# Fitting a nanobody to a PsbP C-terminal domain-containing protein

Where a helix lies beside a sheet, greasy and charged side chains can share a small patch of surface. A binder must cover the former without stranding the latter away from water or a partner. This is the problem posed by our target, a PsbP C-terminal domain-containing protein from Flavobacteriaceae.

The target sequence, possibly a single domain: MKKYILLHLLILLASCATNLKVKQKENTVLENQLNSLEYKLVLPENWHSFLDIHREIGYKPIGQNSKYPDIQIQVRTIPKTKDTNLTLSEVVAKESTNKRFVTDYFREETIIETKFGKTYIVDEKFNMNLKYHIIRHMYFEYNLSFYSYSYYANSASFNKYIDDYGVMFESLKFN

The starting nanobody: QVQLQESGGGLVQPGGSLRLSCAASGTISRLFGMGWYRQAPGKERELVASIFSSGRIKYAESVEGRFTISRDNVKNTLYLQMNSLKPEDTAMYYCRDMLSVSWGQGTQVTVSS

The two are predicted to dock like this:
Amino acid sequence: MKKYILLHLLILLASCATNLKVKQKENTVLENQLNSLEYKLVLPENWHSFLDIHREIGYKPIGQNSKYPDIQIQVRTIPKTKDTNLTLSEVVAKESTNKRFVTDYFREETIIETKFGKTYIVDEKFNMNLKYHIIRHMYFEYNLSFYSYSYYANSASFNKYIDDYGVMFESLKFN
Amino acid sequence: QVQLQESGGGLVQPGGSLRLSCAASGTISRLFGMGWYRQAPGKERELVASIFSSGRIKYAESVEGRFTISRDNVKNTLYLQMNSLKPEDTAMYYCRDMLSVSWGQGTQVTVSS
């Protein structure tokens, strides 16, 4: 009886130590990627950075599911293909959710002038995996690169943090 | 691009009321947040009232309780109802999306006895 209790405790301690090592490695990868960012983004107190399931930097509110948050924000550099010299409008036209995997797809756009120049605000709405997704993108060209600043949400969560998306945009700067 | 046009300003006596309108040429429900700003002679432009995408509203302390901001997403129009006007409210009033860098011509409000 004492032998099995000690063995059980050693198994629990080994599992805990393994989980701490995995978490420390993920935090190190995140810190390294954050330090290499081409931009600066100031997060409100209730937000933090994380690595998404594709190991890309995202930002989410505190208390969200670690793997599948209901809300996240991403800043992306849109890659240029070597064979094209696209304008911003052409880039925005090509940027869309792959319709192969979705139903009830809708897309709407509005253009405003921001501190980054002409900016496309694009909303995408669709069903995928039994959820109604609502995604807002801001697309712009800055310093000869194309960027998206995106808010990924669903019908239940869209209004909860949309104001923070705008506040964080105001803090966005590129090196 | 969405164009914004302010209207509804004028001359009014202290204690009077005015309603300002901001007509948009496009959909305003996709904008981050709309604000009314004012600039009095010799002063910097200041935010007076804001309504965010979420519907959350904020007012400058100097106008809280007297001014009411609202929007109509069907008509694509932003409003500022101004009650109990004071001489200190005399200014050029502007509407703008908070992320936009562009300003319209504004609408003049003058509160004078």

All structures and outcomes here come from computation, with no affinity measured. Numbering runs sequentially along each chain, not by an antibody scheme.

In the starting model, the binder's CDR1 meets the target strand around T110, CDR2 meets the helix at I162 and D163, and CDR3 reaches from E113 to F169. Each trial alters the baseline, the best design so far. Swaps always name binder residues.

## Trial 1: L99→F

Introducing L99→F is predicted to lower binding. In CDR3, L99 rests against the target's M138, F169 and E170. Phenylalanine keeps the hydrophobic character but changes the shape. The variant cannot be placed reliably, so the cause is unclear, and the baseline stands.

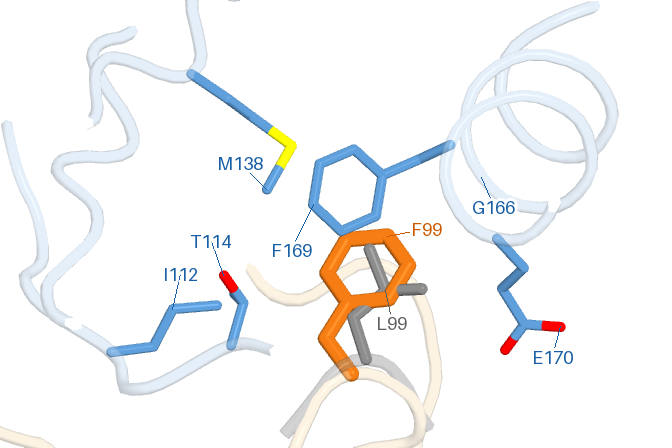
L99→F near target M138, F169 and E170, with the old side chain gray, the new one orange and target residues blue. In every panel, a dashed line is a polar contact in that particular model; the text counts only contacts that most of the models share.

## Trial 2: L31→F

The L31→F variant has weaker predicted binding than the baseline. This CDR1 leucine only grazes the target's T110, I112 and R136. A ring might fill spare room or crowd its neighbors, but no dependable model emerges to show either. Leucine stays.

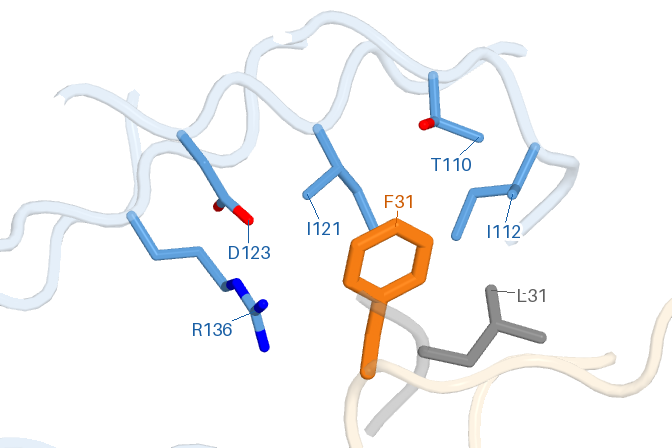
L31→F beside target T110, I112 and R136.

## Trial 3: R30→E

R30→E gives a predicted loss of affinity. The CDR1 arginine forms a salt bridge with target E108, lies against E109 and hydrogen-bonds to T110. Reversing its charge plausibly turns attraction into repulsion, although the variant's placement is uncertain. Arginine stays.

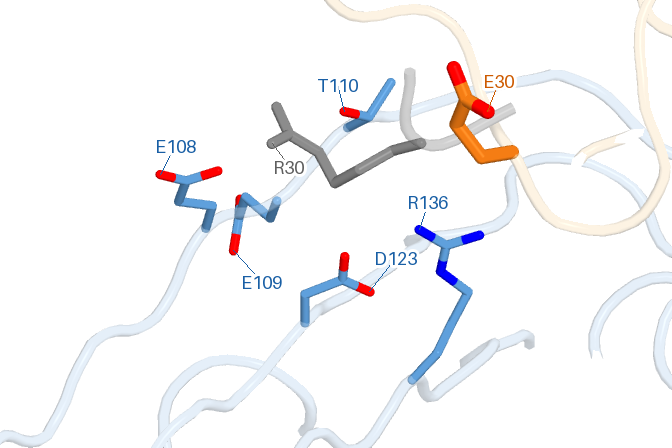
R30→E, laid onto the earlier design's pose, near target E108, E109 and T110.

## Trial 4: R56→Y

With R56→Y, computed binding is diminished. R56 in CDR2 forms a salt bridge with target D163, which neutral tyrosine cannot replace. That is a likely explanation, though the variant has no trustworthy pose. The starting design remains the baseline.

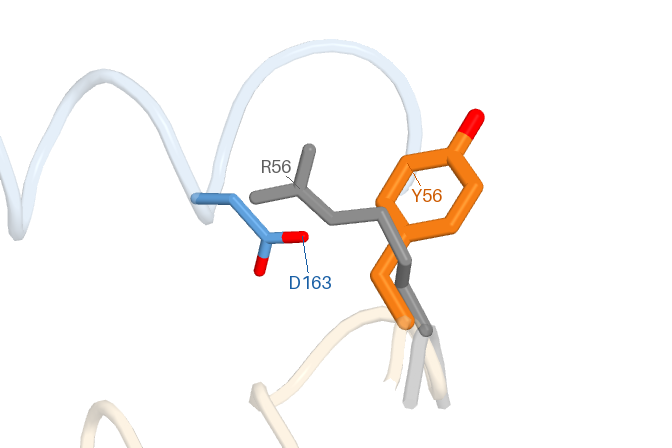
R56→Y beside target D163.

## Trial 5: S53→A

Introducing S53→A is predicted to raise binding. Both side chains touch target I162 from CDR2, while the binder's F32 gains contact with target I121, R136 and M138. Removing a hydroxyl beside isoleucine may let the loops settle more closely. A53 joins the baseline.

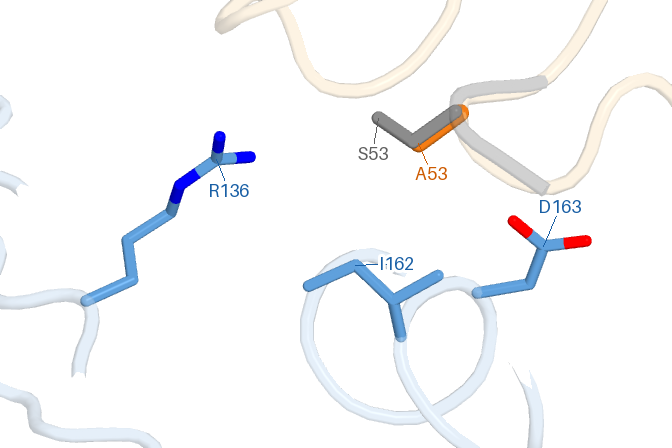
S53→A among target R136, I162 and D163.

## Trial 6: L31→F

Assessed with A53 in place, L31→F has far weaker predicted binding than the baseline. Leucine's light contact with target T110, I112 and R136 again gives way to an uncertain pose. Evidently a loose contact need not mean that a larger residue will help. L31 stays.

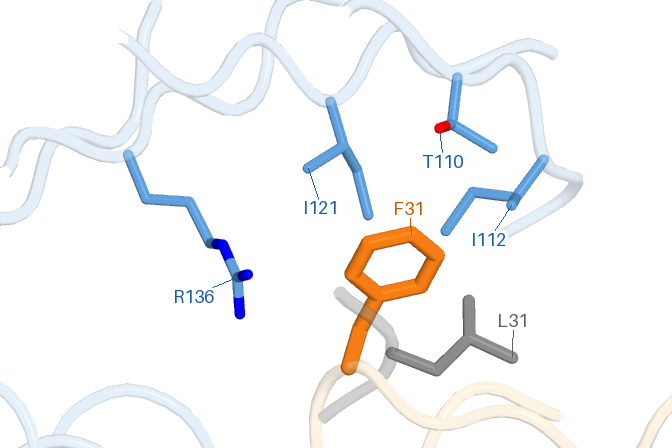
L31→F near target T110, I112, I121 and R136.

## Trial 7: G33→Y and A53→E

Together, G33→Y and A53→E give a large predicted affinity gain. E53 keeps the contact with target I162 and adds a salt bridge to R136. In CDR1, Y33 brushes target E170, where glycine had no steady partner. The binder's F32 also trades target M138 for T110.

Glutamate seems well suited here, since its methylenes can lie against isoleucine while its carboxylate reaches arginine. The trial does not separate the swaps, however, and both enter the baseline.

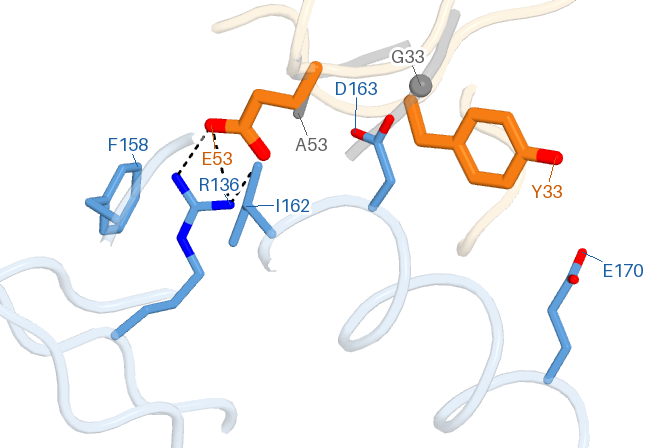
G33→Y and A53→E with target R136, I162, D163 and E170.

## Trial 8: E53→P

With E53→P, computed binding is sharply diminished. Proline still touches target I162, but the R136 salt bridge disappears, as does a bridge from the binder's R30 to target D123. New hydrogen bonds from Y33 to the target's helical backbone do not compensate. The missing charge probably matters, and proline may also constrain the loop. E53 stays.

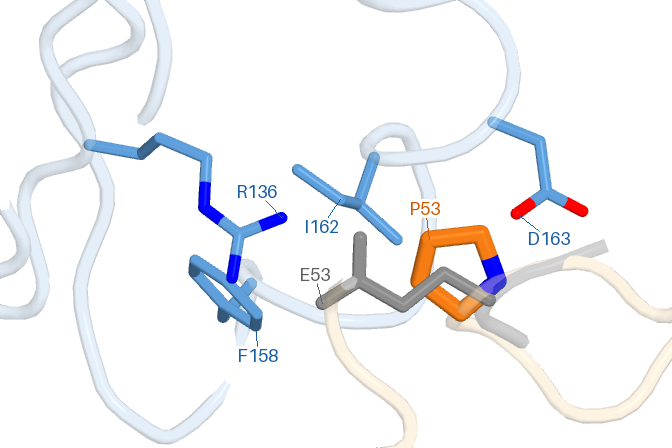
E53→P near target R136, I162 and D163.

## Trial 9: E53→V and S102→Y

Introducing E53→V and S102→Y is predicted to lower binding greatly. Valine cannot pair with target R136, while tyrosine enlarges a CDR3 residue that only skims target E113. With simultaneous swaps and no reliable structure, neither can be singled out. Both are discarded.

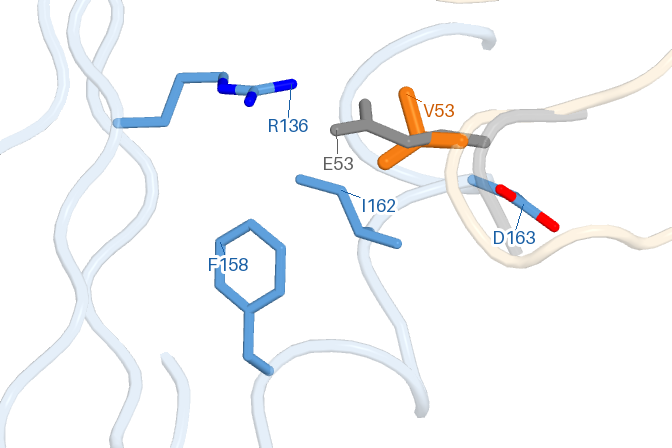
E53→V near target R136, I162 and D163.

## Trial 10: V101→E

The V101→E variant has stronger predicted binding than the baseline. In CDR3, V101 lies along target E113, T114 and K115, with a backbone hydrogen bond to E113. Glutamate instead rests against K115 and forms a salt bridge with it.

The whole pose shifts. The binder's V2 loses its backbone bond to target I111 and meets E113, while T27 settles against I111 and I112. The gain may reflect this rearrangement as well as the charge pair. E101 is carried forward.

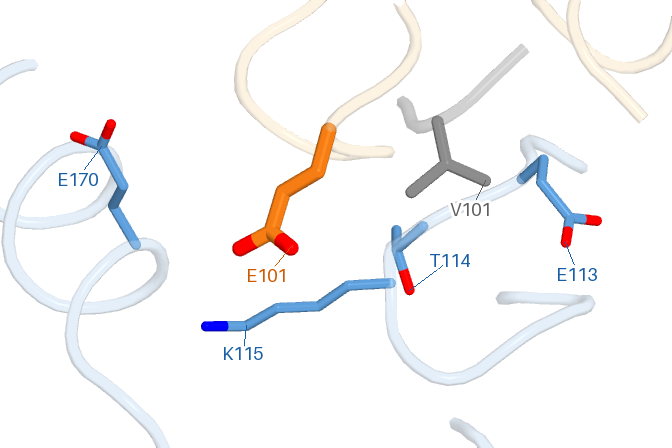
V101→E beside target E113, T114 and K115.

## Trial 11: E53→Y

E53→Y gives a large predicted affinity loss. Tyrosine retains the I162 contact and a backbone hydrogen bond to D163, and reaches target Y165 and G166 as well. However, the R136 salt bridge goes, along with one from the binder's R96 to target E170. Broader packing apparently cannot repay the lost charge pairing, so E53 stays.

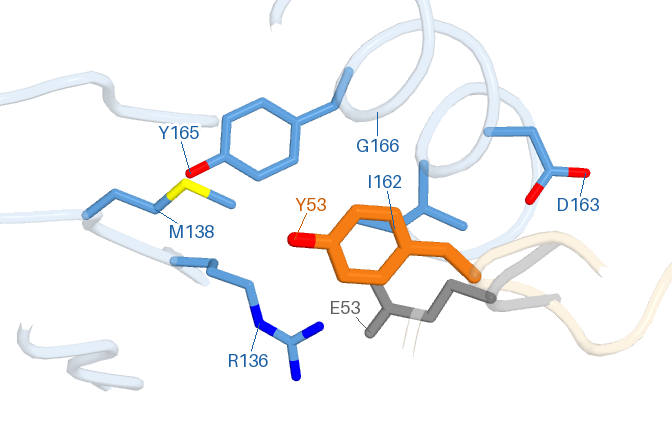
E53→Y among target R136, I162, Y165 and G166.

## Trial 12: I28→F and L99→R

With I28→F and L99→R, computed binding is greatly diminished. I28 in CDR1 hardly meets target I112, whereas F28 spreads over I111, I112, E113 and K118. Meanwhile the neighboring T27 loses its I111 contact and backbone bond to E113.

R99 preserves leucine's F169 contact and backbone bond to K115, but brings positive charge near target R136. Disturbance of T27, repulsion or both could be responsible. Neither swap is kept.

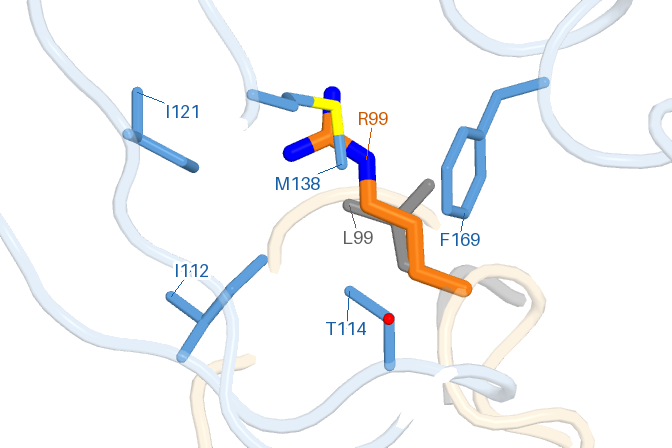
L99→R near target I121, M138 and F169.

## Trial 13: I28→M and E53→D

Introducing I28→M and E53→D is predicted to lower binding. Aspartate keeps the salt bridge to target R136, but the shorter residue loses the I162 contact and backbone bond to D163. M28 reaches target I111, while T27 loses its hold on that strand. Either change could account for the result, and the baseline stands.

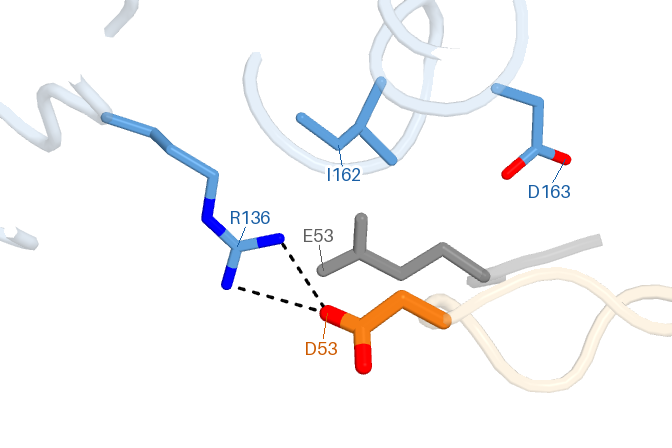
E53→D near target R136, I162 and D163.

## Trial 14: I28→V and L99→Y

The variant with I28→V and L99→Y has stronger predicted binding than the baseline. V28 has no steady target contact. Y99 keeps the K115 backbone bond and F169 contact, and extends to target M138 and G166.

The added packing is a plausible benefit, but neither swap is tested alone. Nor is a ring sufficient in itself: phenylalanine fared worse here, albeit before the pose shifted. Both swaps enter the baseline.

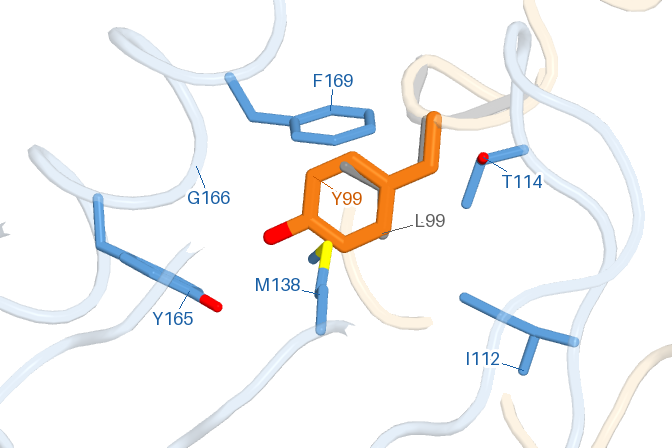
L99→Y among target M138, G166 and F169.

## Trial 15: M98→E and E101→D

M98→E with E101→D gives a predicted affinity loss. In CDR3, M98 lightly touches target E170, so glutamate puts like charges together. D101 only grazes target K115 and loses the salt bridge, perhaps for lack of reach. Either effect could contribute, and neither swap is kept.

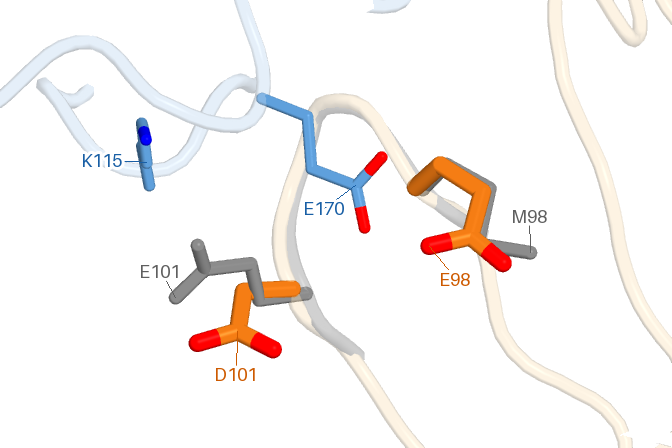
M98→E and E101→D with target K115 and E170.

## The resulting design

The best design comes from trial 14 and carries I28→V, G33→Y, S53→E, L99→Y and V101→E. Its interface is modelled with confidence, and its predicted binding is far stronger than at the start.

Its sequence: QVQLQESGGGLVQPGGSLRLSCAASGTVSRLFYMGWYRQAPGKERELVASIFESGRIKYAESVEGRFTISRDNVKNTLYLQMNSLKPEDTAMYYCRDMYSESWGQGTQVTVSS

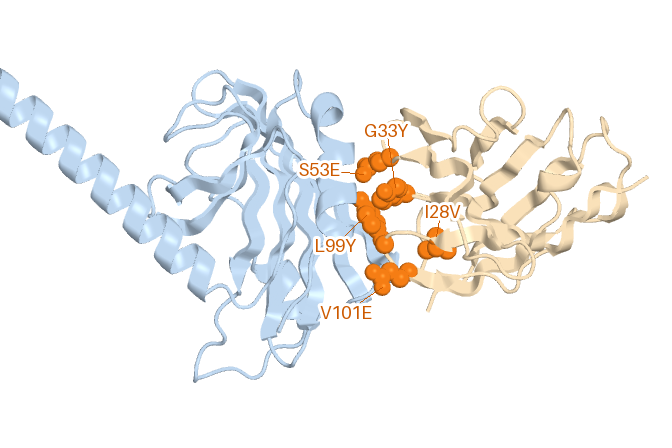
The final complex, with the target pale blue, the binder pale orange and side chains that differ from the start as orange spheres.

## What this target wants from a binder

The predictions favor complementary charges with enough reach: binder E53 for target R136, E101 for K115, and R56 for D163, which the binder's S54 also hydrogen-bonds. Glutamate at 53 additionally covers target I162.

Between these charges, the models favor aromatic packing. Binder F32 covers target I112 and I121, F52 meets D163 and V167, and Y99 lies over M138, G166 and F169. Y33 rests on the helix and hydrogen-bonds to E170. Backbone bonds from binder T27 to target E113, and from Y99 to K115, secure the edge.

The predictions disfavor phenylalanine at binder position 31 and trading E53 or R56 for the neutral residues tried. In the starting pose they also disfavor glutamate at 30 and phenylalanine at 99, though R30 ends up near the like-charged R136. Evidence from paired swaps, which is less certain, argues against bulk at 28, aspartate at 53 or 101, glutamate at 98 and arginine at 99.